# Side-chain changes in a nanobody directed at Spiroplasma NusB

The target is the transcription antitermination protein NusB from Spiroplasma: MEIKTTSNIARRKGLIKILYRFYILNCEDQRIKQELLDNFQLEFDEESIKVSLELFNKRLEYEDLASQLLSDNWTWNRIPNIFKAIIITGIFEIKDLEVPKTVVINEMVNLSRSYQPNLDSKFINAILDKID

The starting binder is a nanobody (VHH) of 124 residues: QVQLVESGGGLVQPGGSLRLSCAASGFTSKFYIMGWFRQDPGKEREFVAALIWSDGSTAYADSVKGRFTISRDNAKNTLYLQMNNPKPEDTAVYYCARGSGYSLSRDPDEYYYWGQGTQVTVSS

Predicted complex (target, then binder):
């Protein structure tokens, strides 16, 4: 018997991609939510779609939280879109999926190096370490 | 504090039955999987069964299919393993585990929270 499984790494990349697309398009949440629902028949399981929709329900809350945690010299609007996607996915994993913070930080720093090797990953660590 | 507490282990005779329980407390997530693993001393933890909490979808190791049933009671926040027709090779410490995820996993590294374990011994 075959069982469909999705690794935590694959989930993270998927959520980051969806958020990155959202930020690049500068669109409304409903457009991305509809795209997720329209792709349901293409093999995505229902739980994966539900989790992704919940991420978008929490997005504004977690952007506000991340903005409050920035140093005085920075604003959310100045954060590169890929780092926005990584940070918001990281907050969601800590708060809504209850992944241990140390695991989330390690994985998101690794992903930031993979996506943007010329940018400093300390920023990711600093923000996520402050999440309760 | 988050906590998983197993109970219900003990001695059982072949052909009998035993039900393991795992009470979860302190968790707030809506999206998670729970599973049972077992371990002999000096060996790696072996997958037994898992379920997606929200919809009850399940997976089983081939060695326990048809004999063990994983289930949950949402009101009690409790996971169960019903062990019917146990065999001597089922003797092990059984661990309850909780992971975050969208789909079932047989990999213990995908589970971040573990109980203390409960001994099951199947006599000959």
């Amino acid at each position: 018997m075959e069982i469909k499984t999705t690794s935590n790494i694959a989930r993270r990349k998927g959520l980051i991609k969806i958020l990155y697309r959202f930020y690049i398009l500068n669109c409304e949440d409903q457009r991305i939510k509809q795209e997720l629902l329209d792709n349901f028949q293409l093999e995505f399981d229902e739980e994966s779609i539900k989790v992704s929709l919940e991420l978008f329900n929490k997005r504004l809350e977690y952007e506000d939280l991340a903005s409050q945690l920035l140093s005085d010299n920075w604003t959310w609007n100045r954060i590169p879109n890929i780092f926005k996607a990584i940070i918001i996915t990281g907050i969601f994993e800590i708060k809504d999926l209850e992944v241990p913070k140390t695991v989330v930080i390690n994985e998101m720093v690794n992903l930031s190096r993979s996506y943007q090797p010329n940018l400093d990953s300390k920023f990711i660590n600093a923000i996520l370490d402050k999440i309760d | 504090q988050v906590q998983l507490v197993e109970s219900g282990g003990g001695l059982v005779q072949p052909g009998g039955s035993l039900r393991l329980s795992c009470a979860a407390s302190g968790f707030t997530s809506k999206f998670y999987i729970m599973g049972w693993f077992r371990q002999d001393p000096g060996k790696e933890r072996e997958f037994v069964a898992a379920l997606i909490w929200s919809d009850g979808s399940t997976a089983y190791a081939d060695s326990v299919k048809g004999r063990f049933t994983i289930s949950r009671d949402n009101a009690k926040n409790t996971l169960y393993l019903q062990m019917n027709n146990p065999k001597p090779e089922d003797t092990a410490v059984y661990y309850c585990a909780r992971g975050s995820g969208y789909s079932l996993s047989r990999d213990p590294d995908e589970y971040y929270y573990w109980g203390q374990g409960t001994q099951v011994t199947v006599s000959s």

Numbering runs sequentially along each chain, not by an antibody scheme, and residues belong to the nanobody unless marked as target or NusB. The site joins three parts of NusB: the N-terminal segment around Asn8, a helix bearing Glu47, Val51 and Glu54, and the stretch from Asp96 to Val103. At the outset, the binding loop CDR1 lies against target Val51, Glu54, Leu97 and Glu98, CDR2 meets target Glu47, and CDR3 reaches all three parts.

Every structure and outcome here is a prediction, with no affinity measurement behind it. Each variant is built on and compared with the reference, the best design up to that point.

## Aspartate in place of Ser29

With aspartate in place of Ser29, the design ranks far worse than the starting reference. In CDR1, Ser29 hydrogen-bonds to the backbone of target Asp96 and rests against target Leu97 and Glu98. The variant cannot be placed reliably on NusB, so its contacts are unknown, but a carboxylate would plausibly be repelled by these acidic neighbors.

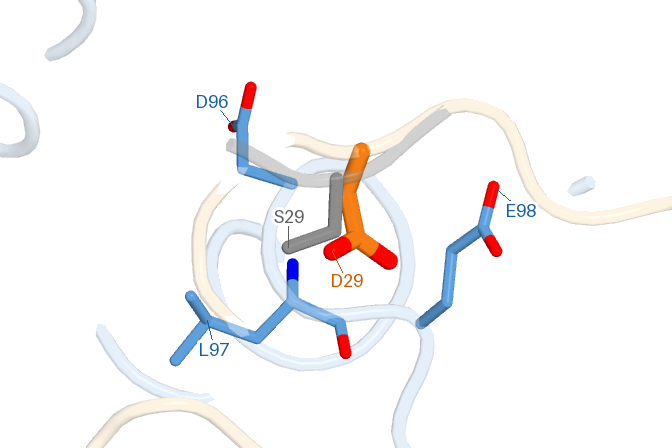
Aspartate in place of Ser29 beside target Asp96, Leu97 and Glu98, with the old side chain gray, the new one orange and target residues blue. The close-ups each come from a single predicted structure, whose polar contacts are dashed; only those that persist from model to model count as bonds in the text.

## Methionine in place of Tyr102

Methionine in place of Tyr102, in CDR3, is computed to be favorable. Tyrosine contacts target Val51, whereas methionine also reaches target Glu47. Nearby, Ser103 gains hydrogen bonds to target Asp45 and Ser48, although Lys30 loses its salt bridge to target Glu54. A slimmer, flexible side chain may let the loop settle against the helix. This variant becomes the reference.

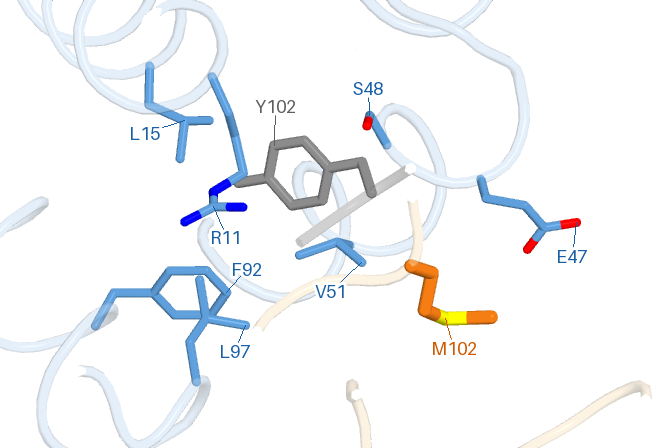
Methionine in place of Tyr102, with target residues including Glu47, Ser48 and Val51.

## Isoleucine in place of Glu110

Predicted affinity is lower with isoleucine in place of Glu110. This CDR3 glutamate lies against target Ser7 and Asn8. Isoleucine keeps the packing and its own main-chain bond at target Asn8, but loses the bond to that residue's backbone and the contact with target Ser7. Ser103 also releases the backbone of target Thr6. New contacts elsewhere with target Ile3 apparently do not compensate.

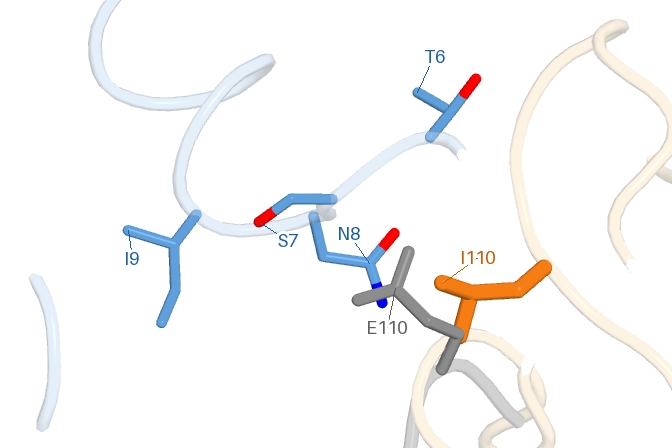
Isoleucine in place of Glu110, beside target Thr6, Ser7, Asn8 and Ile9.

## Tyrosine in place of Phe27

Tyrosine in place of Phe27 is inferior by the score. The CDR1 phenylalanine leans on target Glu98, which tyrosine only grazes. Ser29 loses its contact with target Leu97, and Ser103 its bond to target Ser48. The added hydroxyl may be enough to shift the ring and the loop around it.

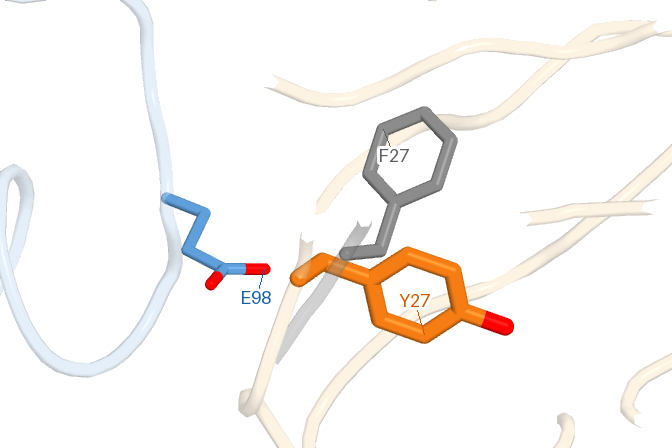
Tyrosine in place of Phe27, next to target Glu98.

## Tyrosine in place of Ser100

Tyrosine in place of Ser100 is computed to be strongly unfavorable. The serine sits in CDR3 against target Leu97, and the variant yields no dependable model of the complex. One reasonable inference is that this position has no room for an aromatic ring.

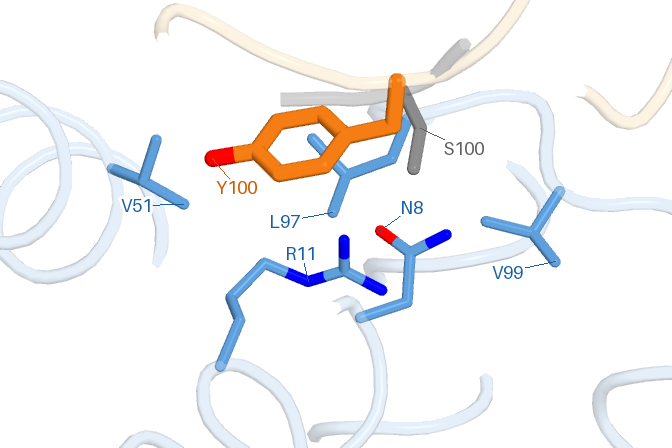
Tyrosine in place of Ser100, among target residues including Arg11, Leu97 and Val99.

## Tyrosine in place of Glu110

The variant with tyrosine in place of Glu110 ranks better. Unlike isoleucine, tyrosine preserves packing against both Ser7 and Asn8 of the target, and its main chain still bonds to the latter. The gains appear elsewhere: Ser100 hydrogen-bonds to target Arg11 and the backbone of target Glu98, while Phe31 reaches target Asp96. The ring may help seat CDR3 as a whole. The reference now carries Met102 and Tyr110.

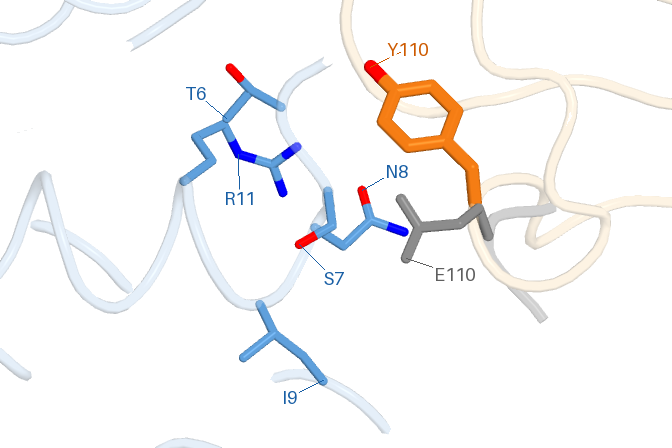
Tyrosine in place of Glu110, with target residues including Ser7, Asn8 and Arg11.

## Tyrosine in place of Met102

Restoring tyrosine in place of Met102 makes predicted affinity much lower. The ring touches target Lys50 as well as target Glu47 and Val51. However, Ser100 loses its hold on target Glu98 and Val99, and Ser103 its bond to target Asp45. As in the earlier comparison, tyrosine seems to fit here at the expense of its neighbors.

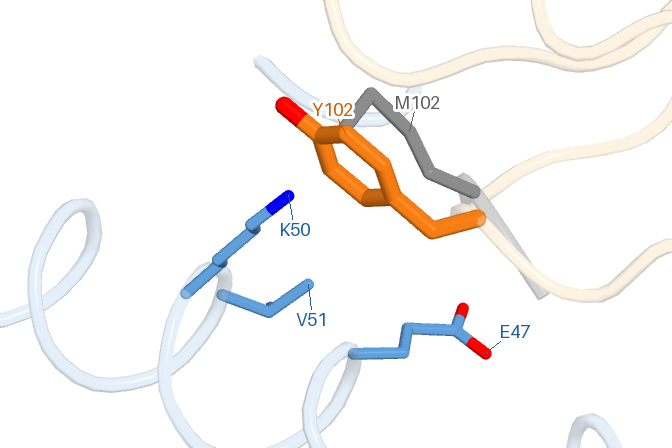
Tyrosine in place of Met102, against target Glu47, Lys50 and Val51.

## Serine in place of Tyr112

Serine in place of Tyr112 ranks far worse. This CDR3 tyrosine links two parts of the site, hydrogen-bonding to target Asn8 and Arg12 while lying against target Val99, Pro100 and Val103. No trustworthy binding arrangement emerges for the variant. Serine retains a hydroxyl, but presumably lacks both the reach and the nonpolar surface for this role.

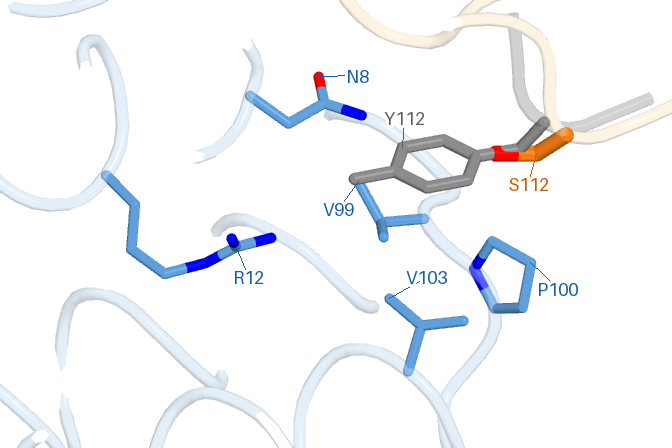
Serine in place of Tyr112, with target Asn8, Arg12, Val99, Pro100 and Val103.

## Tyrosine in place of Ser103

Tyrosine in place of Ser103 is computed to be unfavorable. From CDR3, the serine hydrogen-bonds to the backbone of target Thr6 and to target Asp45 and Ser48. Tyrosine trades these bonds for simple contact with target Thr6, and Phe31 leaves target Asp96. The new hydroxyl probably projects too far to serve the same partners.

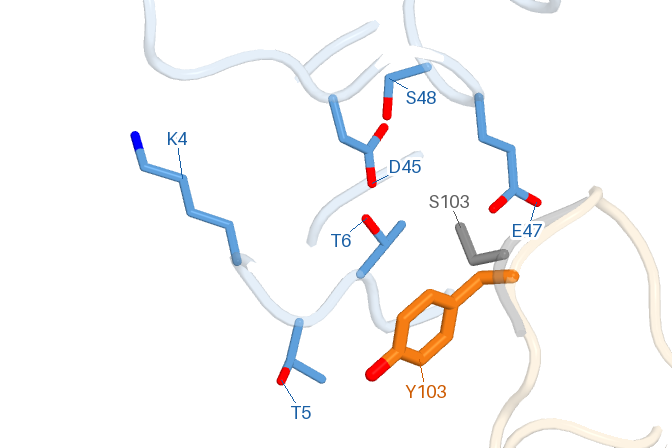
Tyrosine in place of Ser103, near target Thr6, Asp45 and Ser48.

## Histidine in place of Phe31

By the score, histidine in place of Phe31 is greatly inferior. The CDR1 phenylalanine covers target Val51, Glu54, Asp96 and Leu97, of which histidine retains only the glutamate. CDR3 gains bonds to target Glu47, but Ser100 loses its bond to target Glu98. The more polar ring is likely a poor match for the valine and leucine in this patch.

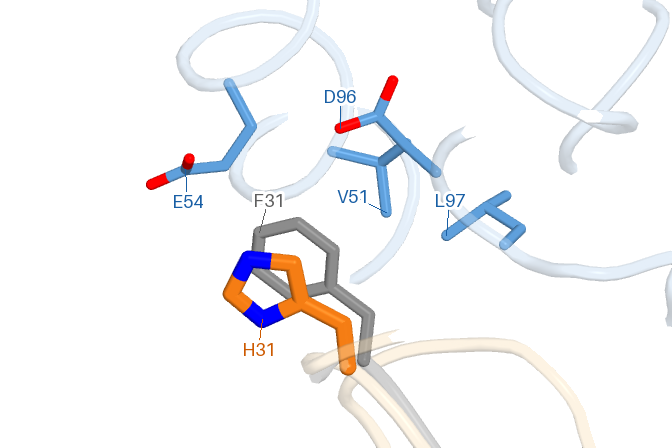
Histidine in place of Phe31, facing target Val51, Glu54, Asp96 and Leu97.

## Tyrosine in place of Arg106

With tyrosine in place of Arg106, predicted affinity is far lower. The CDR3 arginine merely brushes target Glu2, and tyrosine makes contact with target Ile3, so the local contacts do not explain the result. The cost may be indirect, since Ser103 loses its bonds to target Thr6 and Asp45, and Phe31 its contact with target Asp96.

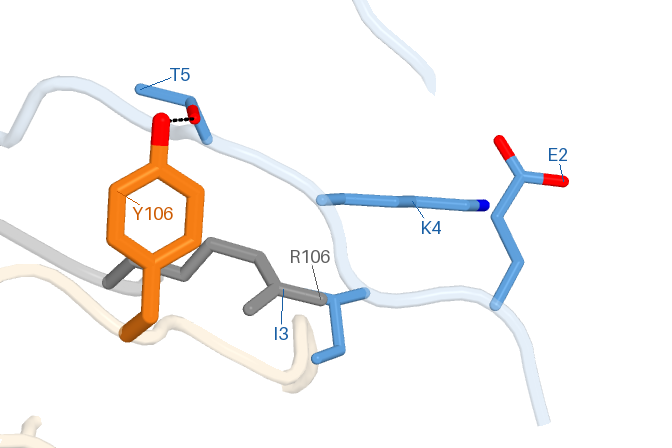
Tyrosine in place of Arg106, alongside target Glu2, Ile3, Lys4 and Thr5.

## Asparagine in place of Tyr110

Asparagine in place of Tyr110 ranks far worse. Where tyrosine lies along target Ser7 and Asn8, asparagine scarcely reaches the latter. Ser100 loses its bonds to the backbone of target Leu97 and Glu98, although Lys30 again pairs with target Glu54. Together with the isoleucine variant, this suggests that shorter side chains support the loop less well here.

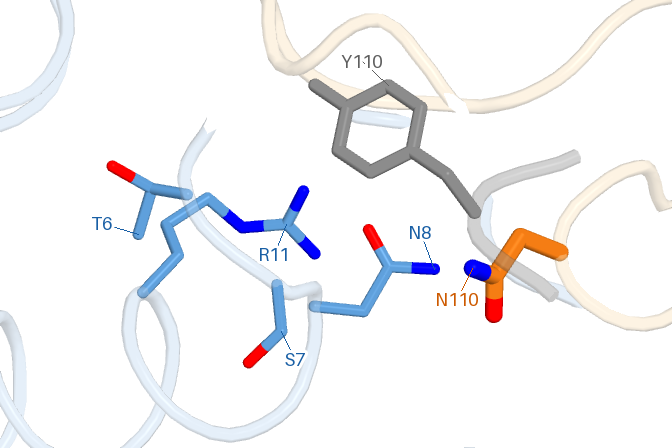
Asparagine in place of Tyr110, beside target Thr6, Ser7, Asn8 and Arg11.

## Isoleucine in place of Phe31

The design with isoleucine in place of Phe31 is inferior by the score. Isoleucine keeps target Glu54 and Leu97 but misses target Val51 and Asp96. Met102 and Tyr110 gain bonds to target Glu47, while Ser103 loses those to target Thr6 and Asp45. The penalty is smaller than for histidine, suggesting that nonpolar character matters and that the breadth of the phenyl ring adds to it.

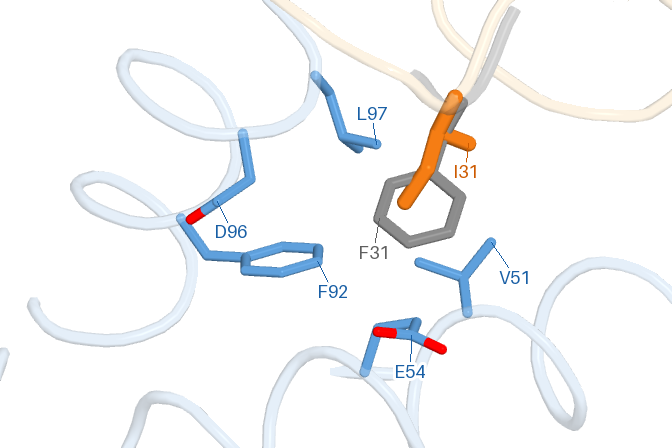
Isoleucine in place of Phe31, with target residues including Val51, Glu54, Asp96 and Leu97.

## Aspartate in place of Ser103

Aspartate in place of Ser103 is computed to be highly unfavorable. The serine's hydrogen bonds vanish, leaving only a glancing contact with target Ser7, and Ser100 loses contacts with target Glu98 and Val99. A carboxylate cannot donate a hydrogen bond as serine does, and is probably repelled by target Asp45.

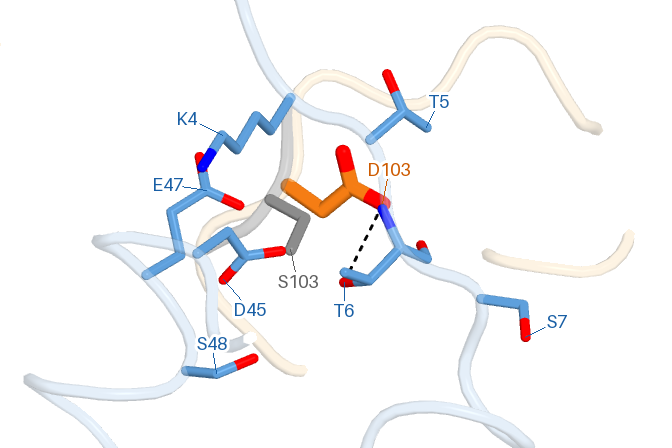
Aspartate in place of Ser103, near target Thr6, Ser7, Asp45 and Ser48.

## Glutamine in place of Phe27

Predicted affinity is much lower for glutamine in place of Phe27. As with tyrosine, contact with target Glu98 becomes marginal and Ser29 no longer rests on target Leu97, though here it gains a bond to the backbone of target Asp96. The two variants suggest that a wholly nonpolar ring supports this part of CDR1, but the contacts do not show why glutamine costs more.

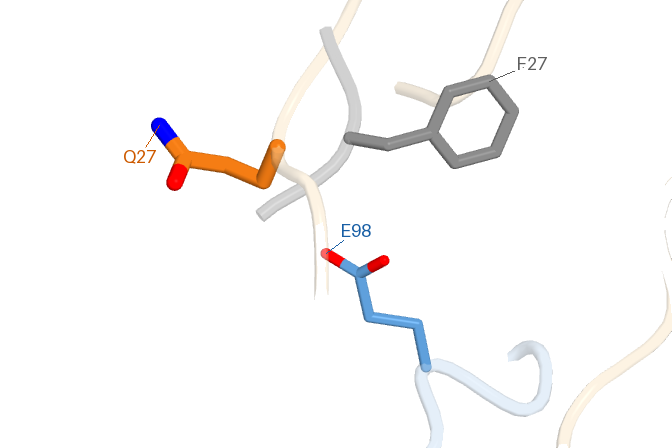
Glutamine in place of Phe27, next to target Glu98.

## Arginine in place of Asp55

Arginine in place of Asp55, in CDR2, is superior by the score. The aspartate holds a negative charge near target Glu47, whereas arginine lies against that residue and forms a salt bridge with it. Turning repulsion into attraction appears to outweigh the new proximity to positively charged target Lys50. Ser29 gains a bond to the backbone of target Asp96, and Ser103 gains packing against target Thr6 while losing its bond to target Ser48. Arg55 joins Met102 and Tyr110 in the reference.

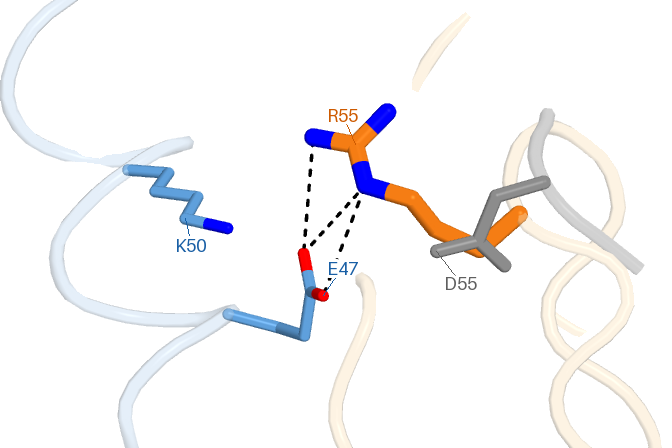
Arginine in place of Asp55, with target Glu47 and Lys50.

## Methionine in place of Ser103

The variant carrying methionine in place of Ser103 ranks far worse. Methionine still touches target Thr6, but bonds neither to its backbone nor to target Asp45. Ser29 and Phe31 both lose target Asp96, and the return of the Lys30 salt bridge does not rescue the design. Flexibility seems to be no substitute for the hydroxyl.

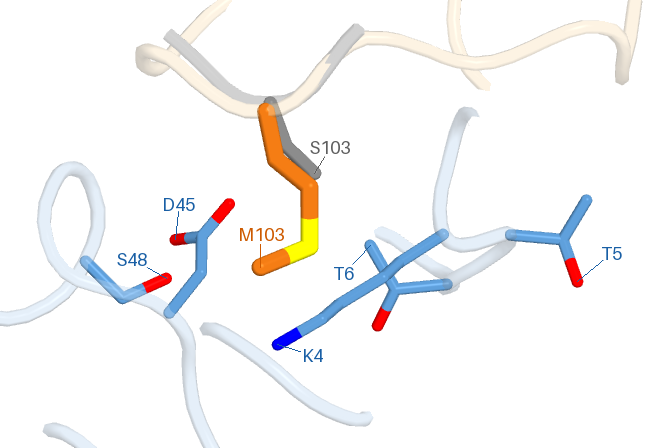
Methionine in place of Ser103, beside target Thr6, Asp45 and Ser48.

## Valine in place of Ser103

Valine in place of Ser103 is computed to be strongly unfavorable. It too keeps contact with target Thr6 without the hydrogen bonds. Ser29 and Phe31 again lose target Asp96, and Ile52 parts from target Glu47. Because valine is fairly small, compactness alone is unlikely to account for the preference for serine.

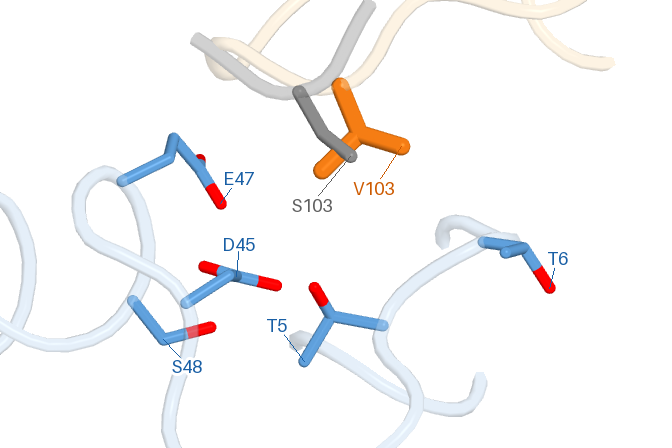
Valine in place of Ser103, near target Thr6, Asp45, Glu47 and Ser48.

## The final design

The best design overall has this sequence: QVQLVESGGGLVQPGGSLRLSCAASGFTSKFYIMGWFRQDPGKEREFVAALIWSRGSTAYADSVKGRFTISRDNAKNTLYLQMNNPKPEDTAVYYCARGSGMSLSRDPDYYYYWGQGTQVTVSS

It carries arginine in place of Asp55, methionine in place of Tyr102 and tyrosine in place of Glu110. It ranks far better than the starting nanobody, and its interface is predicted with confidence.

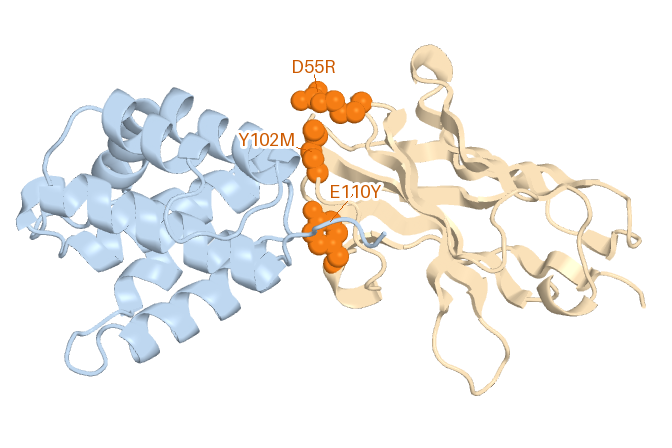
The whole final complex, with NusB pale blue, the nanobody pale orange and the side chains that differ from the start as orange spheres.

## What the predictions favor against NusB

The predictions favor aromatic side chains over the target's nonpolar patches: Phe31 across target Val51 and Leu97, and Tyr112 on target Val99, Pro100 and Val103, where it also bonds to target Asn8 and Arg12. Phenylalanine is the preferred residue among those tried at position 27, as is tyrosine at 110. Position 102 instead favors flexible methionine over tyrosine.

Between these larger residues, the models favor small hydrogen-bonding ones. Ser29, Ser100 and Ser103 all engage the target backbone, and every replacement tried ranks lower, with the broadest evidence at position 103. The target's acidic residues are matched by positive charge, with Arg55 at target Glu47 and the untested Arg98 at target Glu98.

The predictions argue against aspartate near those acidic surfaces, at binder positions 29, 55 and 103, against tyrosine at 100, 102 and 103, and against smaller side chains at 27, 31, 110 and 112. They also favor keeping Arg106 over tyrosine, despite its slight direct contact. Added packing at target Ile3 and a restored Lys30 salt bridge appear only in variants that rank worse, so a new contact is best judged by whether the central hydrogen bonds and packing survive alongside it.